# Mutating a helical minibinder against 2-ODD-C23.2

A tyrosine stands out on a loop of homoarginine-6-hydroxylase 2-ODD-C23.2 from Arabidopsis thaliana. Together with a phenylalanine from another loop and many charged side chains, it forms the site facing a 114-residue minibinder. All structures and outcomes here come from computation, and none has been measured in an experiment.

Target sequence: MVIYHRKVVFTYVRAKRFYHFLNIEMVTDFKSLLPVIDISPLLAKCDDFDMAEDAGVVEVVGKLDRACRDVGFFYVIGHGISDDLINKVKEMTHQFFELPYEEKLKIKITPTAGYRGYQRIGVNFTSGKQDMHEAIDCYREFKQGKHGDIGKVLEGPNQWPGNPQEYKDLMEKYIKLCTDLSRNILRGISLALGGSPYEFEGKMLRDPFWVMRIIGYPGVNQENVIGCGAHTDYGLLTLINQDDDKTALQVKNVDGDWIPAIPIPGSFICNIGDMLTILSNGVYQSTLHKVINNSPKYRVCVAFFYETNFEAEVEPLDIFKEKHPRKETSQVAKRVVYGQHLINKVLTTFANLVENS

Starting binder: DERVKRLIELAEELLKEAEELIKNGDLEEAIKLAEWLLLEVKYLIFMARMLMEQGDLEAARRLLQLATELINLAQEIVDLALKLNPDSEEAKRLLEEVKKLIDRLEQLLEEIKN

Co-folded model of the target and the binder:
Amino acid sequence: MVIYHRKVVFTYVRAKRFYHFLNIEMVTDFKSLLPVIDISPLLAKCDDFDMAEDAGVVEVVGKLDRACRDVGFFYVIGHGISDDLINKVKEMTHQFFELPYEEKLKIKITPTAGYRGYQRIGVNFTSGKQDMHEAIDCYREFKQGKHGDIGKVLEGPNQWPGNPQEYKDLMEKYIKLCTDLSRNILRGISLALGGSPYEFEGKMLRDPFWVMRIIGYPGVNQENVIGCGAHTDYGLLTLINQDDDKTALQVKNVDGDWIPAIPIPGSFICNIGDMLTILSNGVYQSTLHKVINNSPKYRVCVAFFYETNFEAEVEPLDIFKEKHPRKETSQVAKRVVYGQHLINKVLTTFANLVENS
Amino acid sequence: DERVKRLIELAEELLKEAEELIKNGDLEEAIKLAEWLLLEVKYLIFMARMLMEQGDLEAARRLLQLATELINLAQEIVDLALKLNPDSEEAKRLLEEVKKLIDRLEQLLEEIKN
Repeated sequence: MVIYHRKVVFTYVRAKRFYHFLNIEMVTDFKSLLPVIDISPLLAKCDDFDMAEDAGVVEVVGKLDRACRDVGFFYVIGHGISDDLINKVKEMTHQFFELPYEEKLKIKITPTAGYRGYQRIGVNFTSGKQDMHEAIDCYREFKQGKHGDIGKVLEGPNQWPGNPQEYKDLMEKYIKLCTDLSRNILRGISLALGGSPYEFEGKMLRDPFWVMRIIGYPGVNQENVIGCGAHTDYGLLTLINQDDDKTALQVKNVDGDWIPAIPIPGSFICNIGDMLTILSNGVYQSTLHKVINNSPKYRVCVAFFYETNFEAEVEPLDIFKEKHPRKETSQVAKRVVYGQHLINKVLTTFANLVENS
Repeated sequence: DERVKRLIELAEELLKEAEELIKNGDLEEAIKLAEWLLLEVKYLIFMARMLMEQGDLEAARRLLQLATELINLAQEIVDLALKLNPDSEEAKRLLEEVKKLIDRLEQLLEEIKN
């Protein structure tokens, strides 16, 4: 069982490290160091039988391959989701988090609510410092009994805010669009790995579970407040919709340096997760990232996690073992069961939340 | 060609599952299976076109004939779903996809004949 462990961030705040961190911020004032990928040629052809040979698709696939081999993070533009919807998701989330604490507690996370719902600021500590965020945890809904005793823990509906009144309908529409977008990006990634477009839509992958974390980071008047400690994402692909005018997300590149992911209006930030690392036979590596808050303004981040089927036993796909054979057969050939890992993480997170309340 | 063998085996398993699900009449699960069948058809078409480019027309024909069997089952499921719920937007989208895939399969099978 992997008990996630937050990186020791205070070694980063030593006087010399603090000065170096500021220099990294100044370098990124010119342009993002992460690739920006216009996927509109991919989306225009992703349902076509000839998509693999389309020149526009080939170009996008090449950019996806380079991004996923390098940093594992990229901006997505040309994605077809309206700016209005993307902004309304953030606006309504701001409205909810601005409510009095007692109103937010009406949808608090509990075992009887299937571990879905609101979490207050600061229930996690790493080396004496709080993770300074609040959140709503949402998961794909499923019929009672569908996933056996293991899935029973997450049975039940999501707890959506009633204020703003339109929140549930907006978010359900958004989730469907993010699911479709993630699937289409994964068709491009499948081609980038040398497969058919559909390698991530096989039997154990075509009915994906999803997780959504709706996160609010309170404004701070001090430097280097930990909003979320360093981690990798567990699933296949993450889509991040964040406020446009605050840089807080940092990504660890292949050289071991933390680089800022400066928001680009109208884009999603997209990254690969641990299950994609396994499925690709280690060709693409999931990426450490963290949230460090330096802004006096409240910041919203809505993270959509595209996962495997709940019952998936995840192992490298045969086609990628063939196309990208590994010289050392023991390093990535690990089989994992997605649903068991998810439930263990949910239970551990909740136990910690109760302990620190 | 080892991959072709595995594809044929997988498609045969799908045919058995589709036949059983149709017998049981579970509409929601049948729609999901139809979506899965159409994904497998797209995969088989992709592989058949690769084989045609490599000159292995006999293997390509086998995959396209199997894809034809799978899409016929998907069409049966979609037709049943629309009979039971004519307003199903999922079934309507699948029906349009079925029609497009049938046209593509017929085109490719004709190309192999010539």

Binder helix 2 supplies most of the starting interface. Its Lys42 and Tyr43 lie against that tyrosine, target Tyr198, with binder Trp36, Leu39 and Phe46 along the same loop. Helix 4 meets target Phe49, and helix 1 touches target Ile319. Each step mutates the best design so far and is compared with it.

## Step 1: Leu33→Ala, Met47→Leu

Neither of these helix 2 residues has a stable contact with the target. The variant ranks worse and is dropped. The replacements make no lasting contact either, so the interface does not explain the loss.

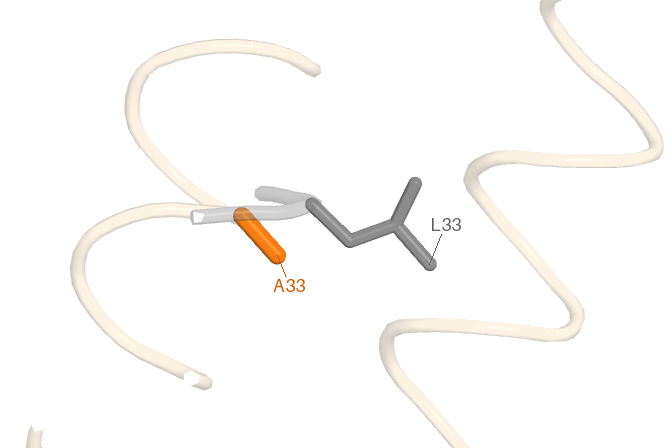
Leu33→Ala, with the old side chain gray and the new one orange; target residues, blue when shown, are too distant to appear. Throughout, dashed lines are the polar contacts of just the one model drawn; only those that persist from model to model count as bonds in the text.

## Step 2: Leu10→Trp, Leu33→Ala, Met47→Leu

The same pair is joined by a mutation at Leu10 in helix 1, which also lacks a regular target partner. This design ranks slightly worse than the start. Trp10 rests against target Lys203, which may offset part of the pair's cost.

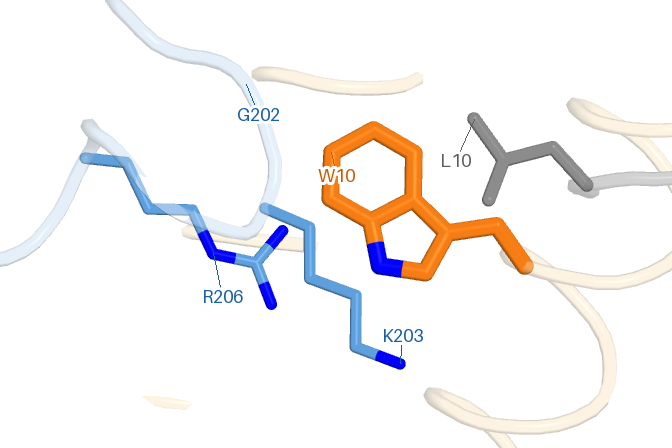
Leu10→Trp beside target Gly202, Lys203 and Arg206.

## Step 3: Leu10→Arg, Leu33→Ala, Met47→Ala

The same three positions, none engaging the target, now receive an arginine and two alanines. The ranking hardly moves, and the starting design stays. Despite its length, Arg10 finds no consistent partner, nor do the alanines.

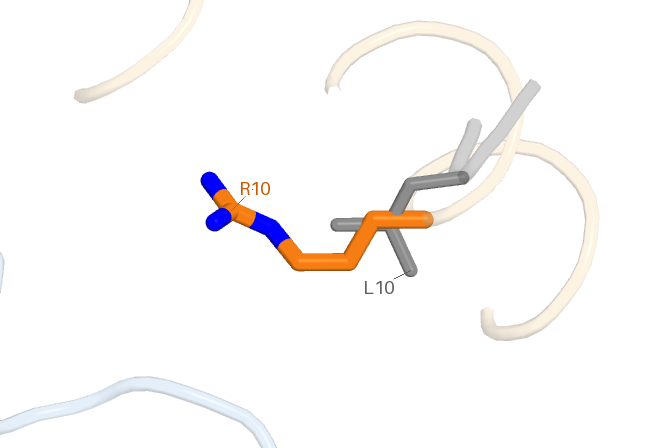
Leu10→Arg, with no target residue near enough to draw.

## Step 4: Ala30→Leu, Leu33→Ala, Met47→Leu

All three residues belong to helix 2 and have no persistent target contact. The result ranks slightly worse and is set aside. None of the new side chains engages the target, leaving the cause unclear.

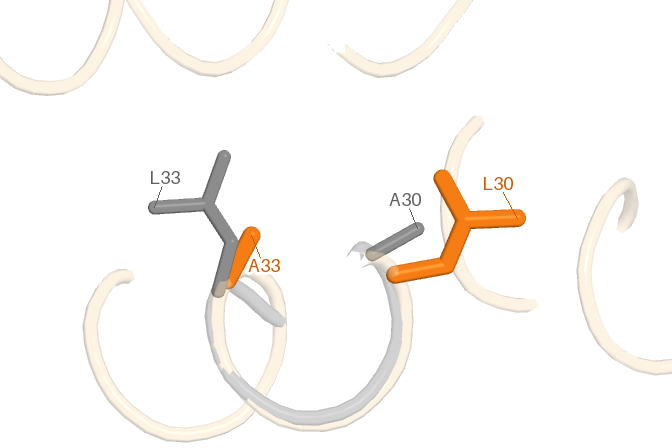
Ala30→Leu and Leu33→Ala, with the old binder overlaid on the new pose and no target residue in range.

## Step 5: Leu39→Tyr, Tyr43→Leu, Arg104→Ile

In helix 2, Leu39 touches target Glu201 and Arg206, and Tyr43 touches target Ser196 and Tyr198. Arg104 in helix 4 lies against target Phe49 and forms a salt bridge with Asp50.

The variant ranks far worse and is discarded. It can no longer be placed reliably on the target. Reshaping two central side chains while removing a salt bridge probably disturbs too much, though no single mutation can be blamed.

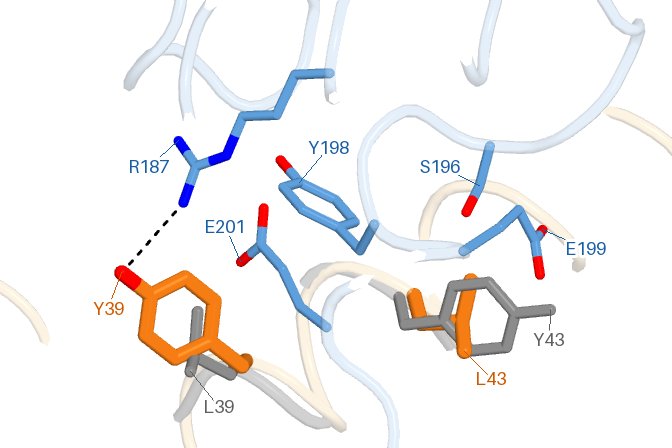
Leu39→Tyr and Tyr43→Leu near target Arg187, Ser196, Tyr198, Glu199 and Glu201, with the old binder overlaid on the new pose.

## Step 6: Arg3→Ala, Leu10→Ala, Leu33→Ala, Met47→Tyr

Of these four residues, only Arg3 in helix 1 has a partner, target Ile319. The combination ranks better and becomes the best design so far.

The alanines make no stable contacts. Tyr47 leans on target Ser196 and hydrogen bonds to its backbone and to Glu199. A ring tipped with a hydroxyl plausibly suits this polar loop, but the four mutations share the credit.

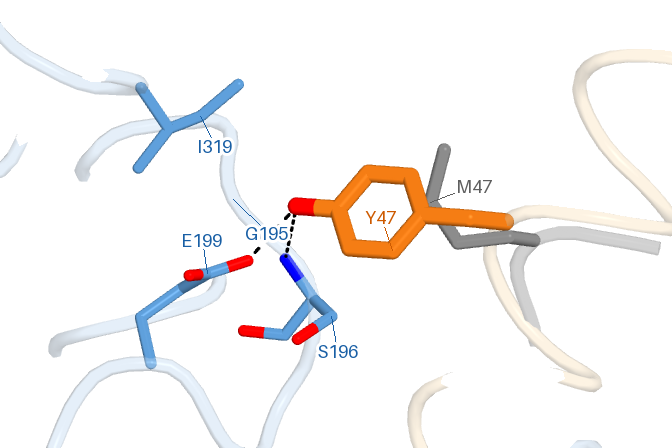
Met47→Tyr among target Gly195, Ser196, Glu199 and Ile319.

## Step 7: Arg6→His, Leu14→Gln, Trp36→Tyr, Leu39→Ile, Phe46→Leu

In helix 1, Arg6 pairs with target Asp318 and Glu322, and Leu14 touches target Arg206. In helix 2, Trp36 covers target Arg206 and Asp207, Leu39 meets target Tyr198 and Glu201, and Phe46 spans target Gly195 to Pro197.

Together the mutations rank far worse and are rejected. No trustworthy arrangement of the complex emerges. Losing a positive charge and much nonpolar surface at once is a likely cause.

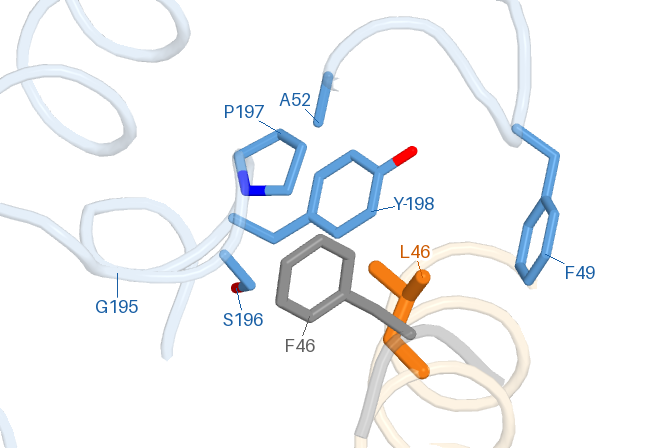
Phe46→Leu with target Phe49, Ala52 and Gly195 to Tyr198.

## Step 8: Ala3→Arg, Ala10→Phe, Tyr47→Leu

The two helix 1 alanines have no regular partners, while Tyr47 hydrogen bonds to target Ser196 and Glu199. This variant ranks far worse, so the step 6 design stays.

Arg3 touches target Ile319, and Phe10 meets target Lys203 and Arg206. Leu47 keeps none of the tyrosine's contacts, and binder Phe46 slips off target Gly195. Either those losses or the bulk at position 10 could be responsible.

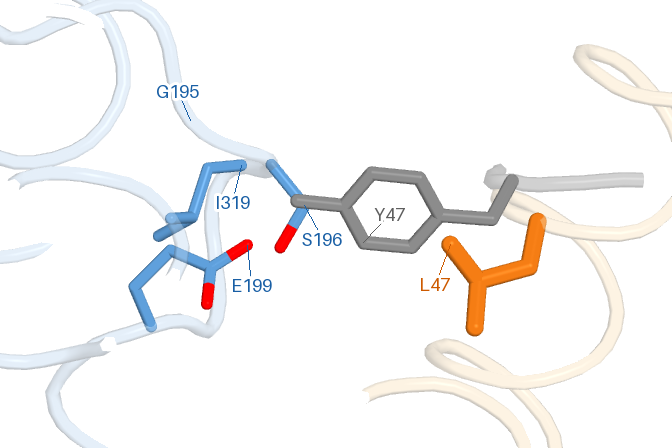
Tyr47→Leu near target Gly195, Ser196, Glu199 and Ile319.

## Step 9: Ala3→Arg, Ala30→Leu, Glu35→Asp, Glu40→Asp, Leu101→Ala

Among these residues, only Leu101 in helix 4 consistently touches the target, at Phe49. The design ranks better, and all five mutations carry forward.

Arg3 touches target Ile319 and forms a salt bridge with Glu322, while binder Asp40 pairs with target Arg206. Ala101 still reaches target Phe49, now joined by binder Lys42 and Ile45. The new charge pairs may contribute, with the shorter aspartate perhaps placing its carboxylate better than glutamate does.

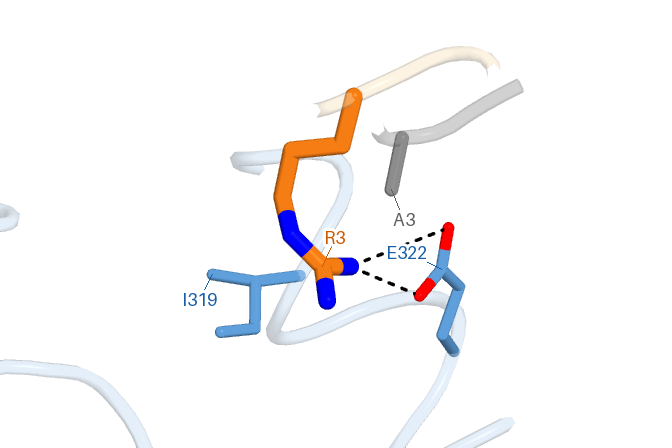
Ala3→Arg beside target Ile319 and Glu322.

## Step 10: Glu13→Lys, Glu28→Tyr, Phe46→Thr

Glu13 in helix 1 pairs with target Lys203. In helix 2, Glu28 has no steady partner and Phe46 covers target Ser196 and Pro197. The trio ranks far worse and is dropped.

Lys13 now faces a like charge, and Thr46 reaches only target Ser196. Binder Tyr43 also loses target Tyr198. Repulsion and poorer coverage of the loop are both plausible causes.

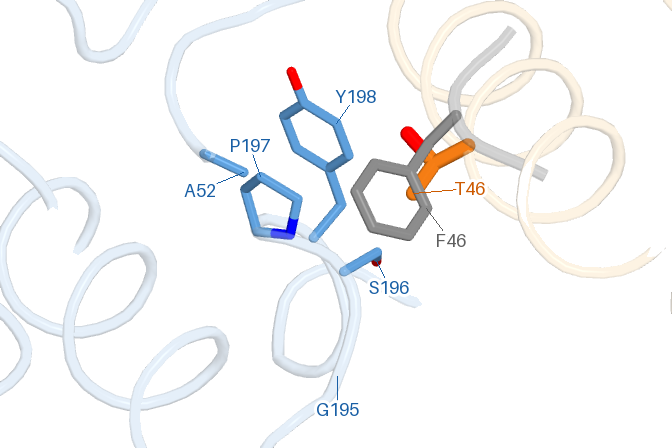
Phe46→Thr with target Ala52 and Gly195 to Tyr198.

## Step 11: Glu97→Met

Glu97 in helix 4 makes no lasting target contact. Its replacement ranks about the same and is not kept. Met97 is equally unengaged, which probably explains the indifference, although binder Lys42 gains a salt bridge with target Asp47.

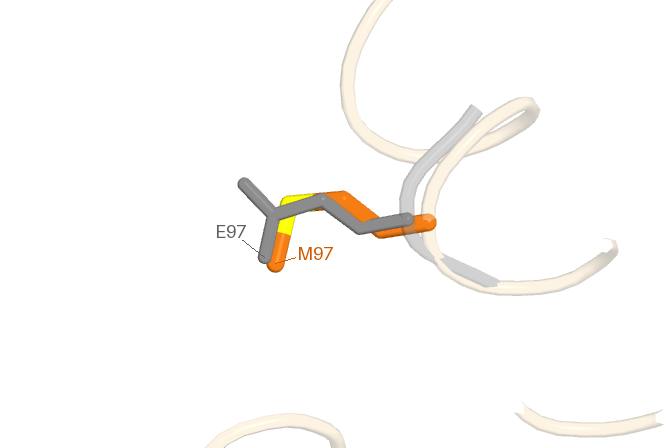
Glu97→Met, with no target residue close enough to show.

## Step 12: Glu19→Lys, Ile45→Phe

Glu19 in helix 1 lacks a target partner, and Ile45 in helix 2 touches target Phe49. Ranking slightly better, this variant becomes the best design so far.

Phe45 keeps that contact, binder Ala101 loses it, and Lys19 stays unengaged. The meeting of two aromatic rings may account for the small gain, although the charge reversal could also matter.

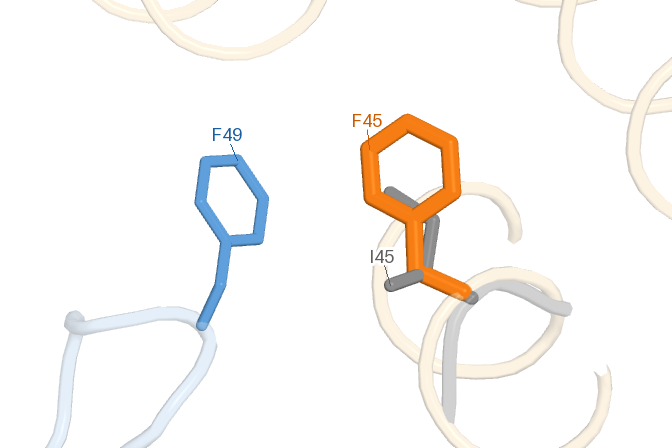
Ile45→Phe next to target Phe49.

## Step 13: Arg104→Val

Arg104 lies against target Phe49 and pairs with Asp50. Valine ranks slightly worse, so arginine stays.

Val104 still touches the ring but cannot form a salt bridge, and binder Arg49 loses its own with target Glu53. Charge pairing on this acidic patch appears modestly useful.

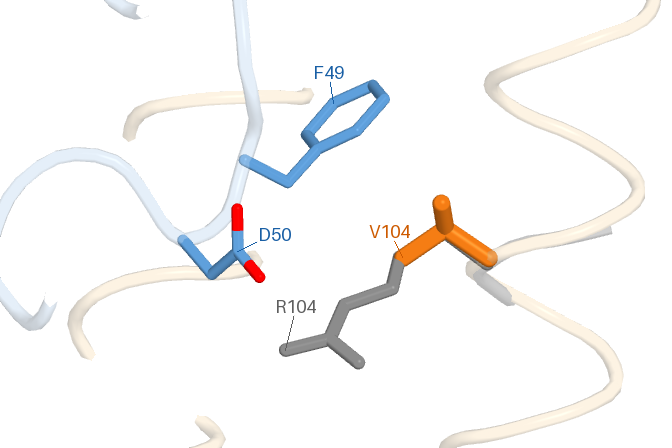
Arg104→Val beside target Phe49 and Asp50.

## Step 14: Ala10→Arg

Ala10 has no stable contact with the target. The mutation leaves the ranking essentially unchanged and is not adopted.

Arg10 only grazes target Gly202. Elsewhere, binder Glu17 gains a salt bridge with target Lys203, while binder Tyr43 loses a hydrogen bond to target Glu199. Such trades may cancel out.

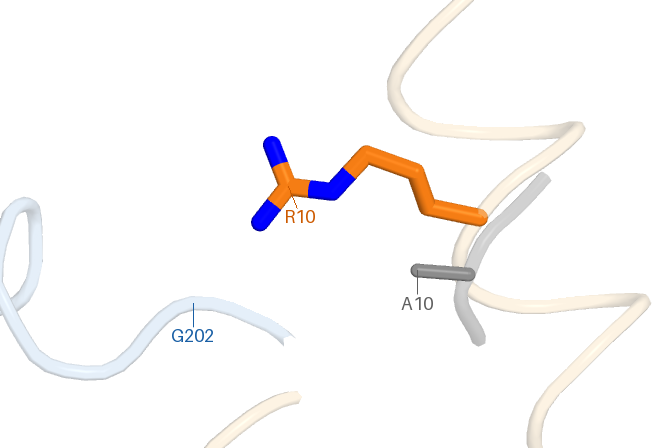
Ala10→Arg near target Gly202.

## Step 15: Arg3→Gln

In the model of the best design so far, Arg3 no longer holds a steady contact. Glutamine ranks level with it, and arginine remains.

Gln3 hydrogen bonds to target Glu199 and touches Ile319. Binder Glu2, however, comes close to the like-charged target Asp318, possibly offsetting any benefit.

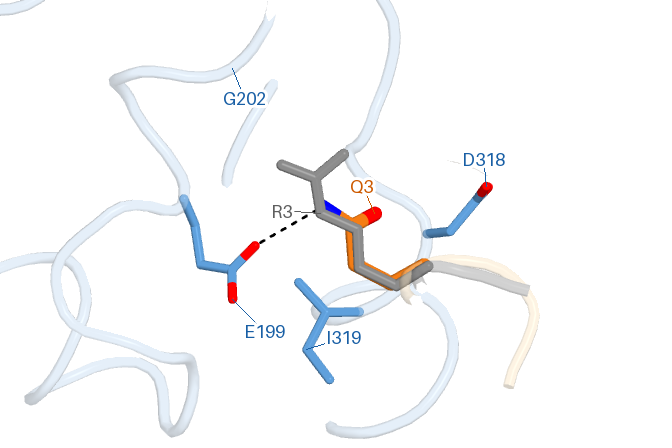
Arg3→Gln among target Glu199, Gly202, Asp318 and Ile319.

## Step 16: Glu9→Arg, Ala10→Arg, Leu39→Ile

Glu9 and Ala10 in helix 1 have no regular partners, while Leu39 touches target Tyr198, Glu201 and Arg206. The set ranks better and is carried forward.

Arg10 hydrogen bonds to the backbone of target Tyr198 and Glu201 and rests on Gly202, despite the nearby positive charge of Arg206. Binder Ile39 gives up only the Arg206 contact, which binder Leu14 picks up, and Arg9 finds no partner. Since Arg10 alone is neutral in step 14, its companions seem to matter, perhaps because isoleucine leaves it room to reach the backbone.

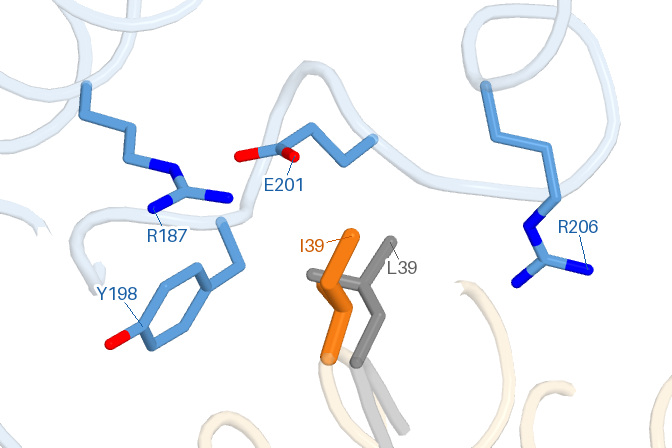
Leu39→Ile with target Arg187, Tyr198, Glu201 and Arg206.

## Step 17: Tyr47→Leu

Tyr47 sits against target Ser196, hydrogen bonding to its backbone and to Glu199. The leucine variant ranks about the same, and tyrosine is retained.

Leu47 loses these contacts, while binder Glu13 gains a salt bridge with target Lys203. The tyrosine's hydrogen bonds look dispensable in this background, which cautions against attributing steps 6 and 8 to position 47 alone.

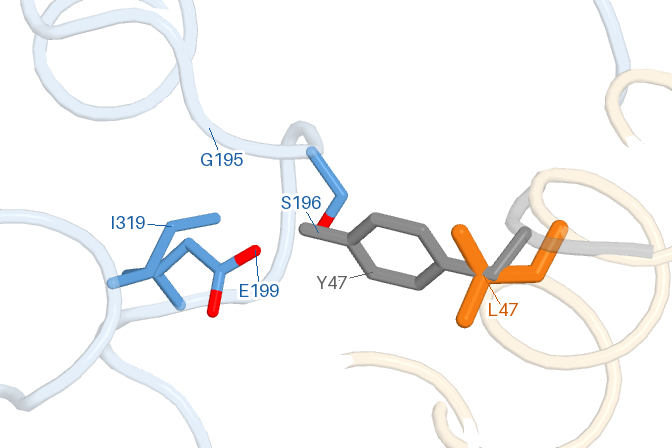
Tyr47→Leu beside target Gly195, Ser196, Glu199 and Ile319.

## The design from steps 6, 9, 12 and 16

The step 16 design is the best overall. It ranks far better than the start, and its interface is predicted with confidence. It carries Glu9→Arg, Leu10→Arg, Glu19→Lys, Ala30→Leu, Leu33→Ala, Glu35→Asp, Leu39→Ile, Glu40→Asp, Ile45→Phe, Met47→Tyr and Leu101→Ala.

Final binder: DERVKRLIRRAEELLKEAKELIKNGDLEELIKAADWLLIDVKYLFFYARMLMEQGDLEAARRLLQLATELINLAQEIVDLALKLNPDSEEAKRLLEEVKKAIDRLEQLLEEIKN

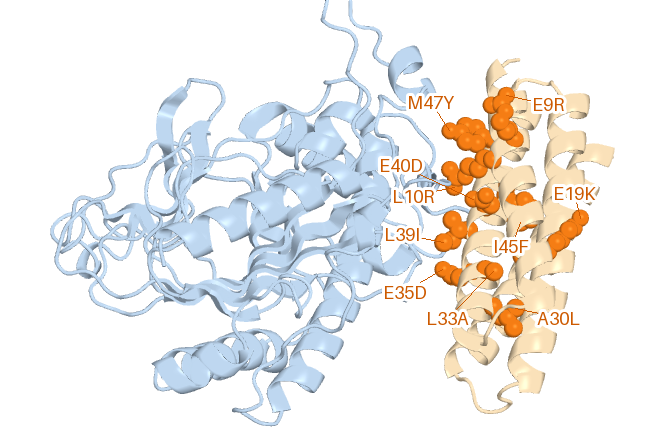
The final complex, with the target pale blue, the binder pale orange and side chains that differ from the start as orange spheres.

## What this target wants from a binder

The predictions favor a helix that covers the target loop from Gly195 to Asp207 with aromatic residues at binder positions 36, 43 and 46 and a branched aliphatic one at 39. Target Phe49 is well served by binder Phe45 and Arg104.

Around this core, they favor complementary charges: binder Arg3 and Arg6 toward the target's Asp318 and Glu322 patch, binder Asp40 toward target Arg206, and binder Arg49 and Arg104 toward target Asp50. Binder Arg10 reaches the loop backbone in the company of Arg9 and Ile39. Most of this evidence comes from grouped mutations, while single mutations show that positions 3, 47 and 97 tolerate the alternatives tried.

The predictions argue against replacing several core residues together, and more mildly against removing the charge at binder position 104. Shrinking binder Phe46 and placing a lysine opposite target Lys203 occur only in combinations that rank far worse, so both deserve caution.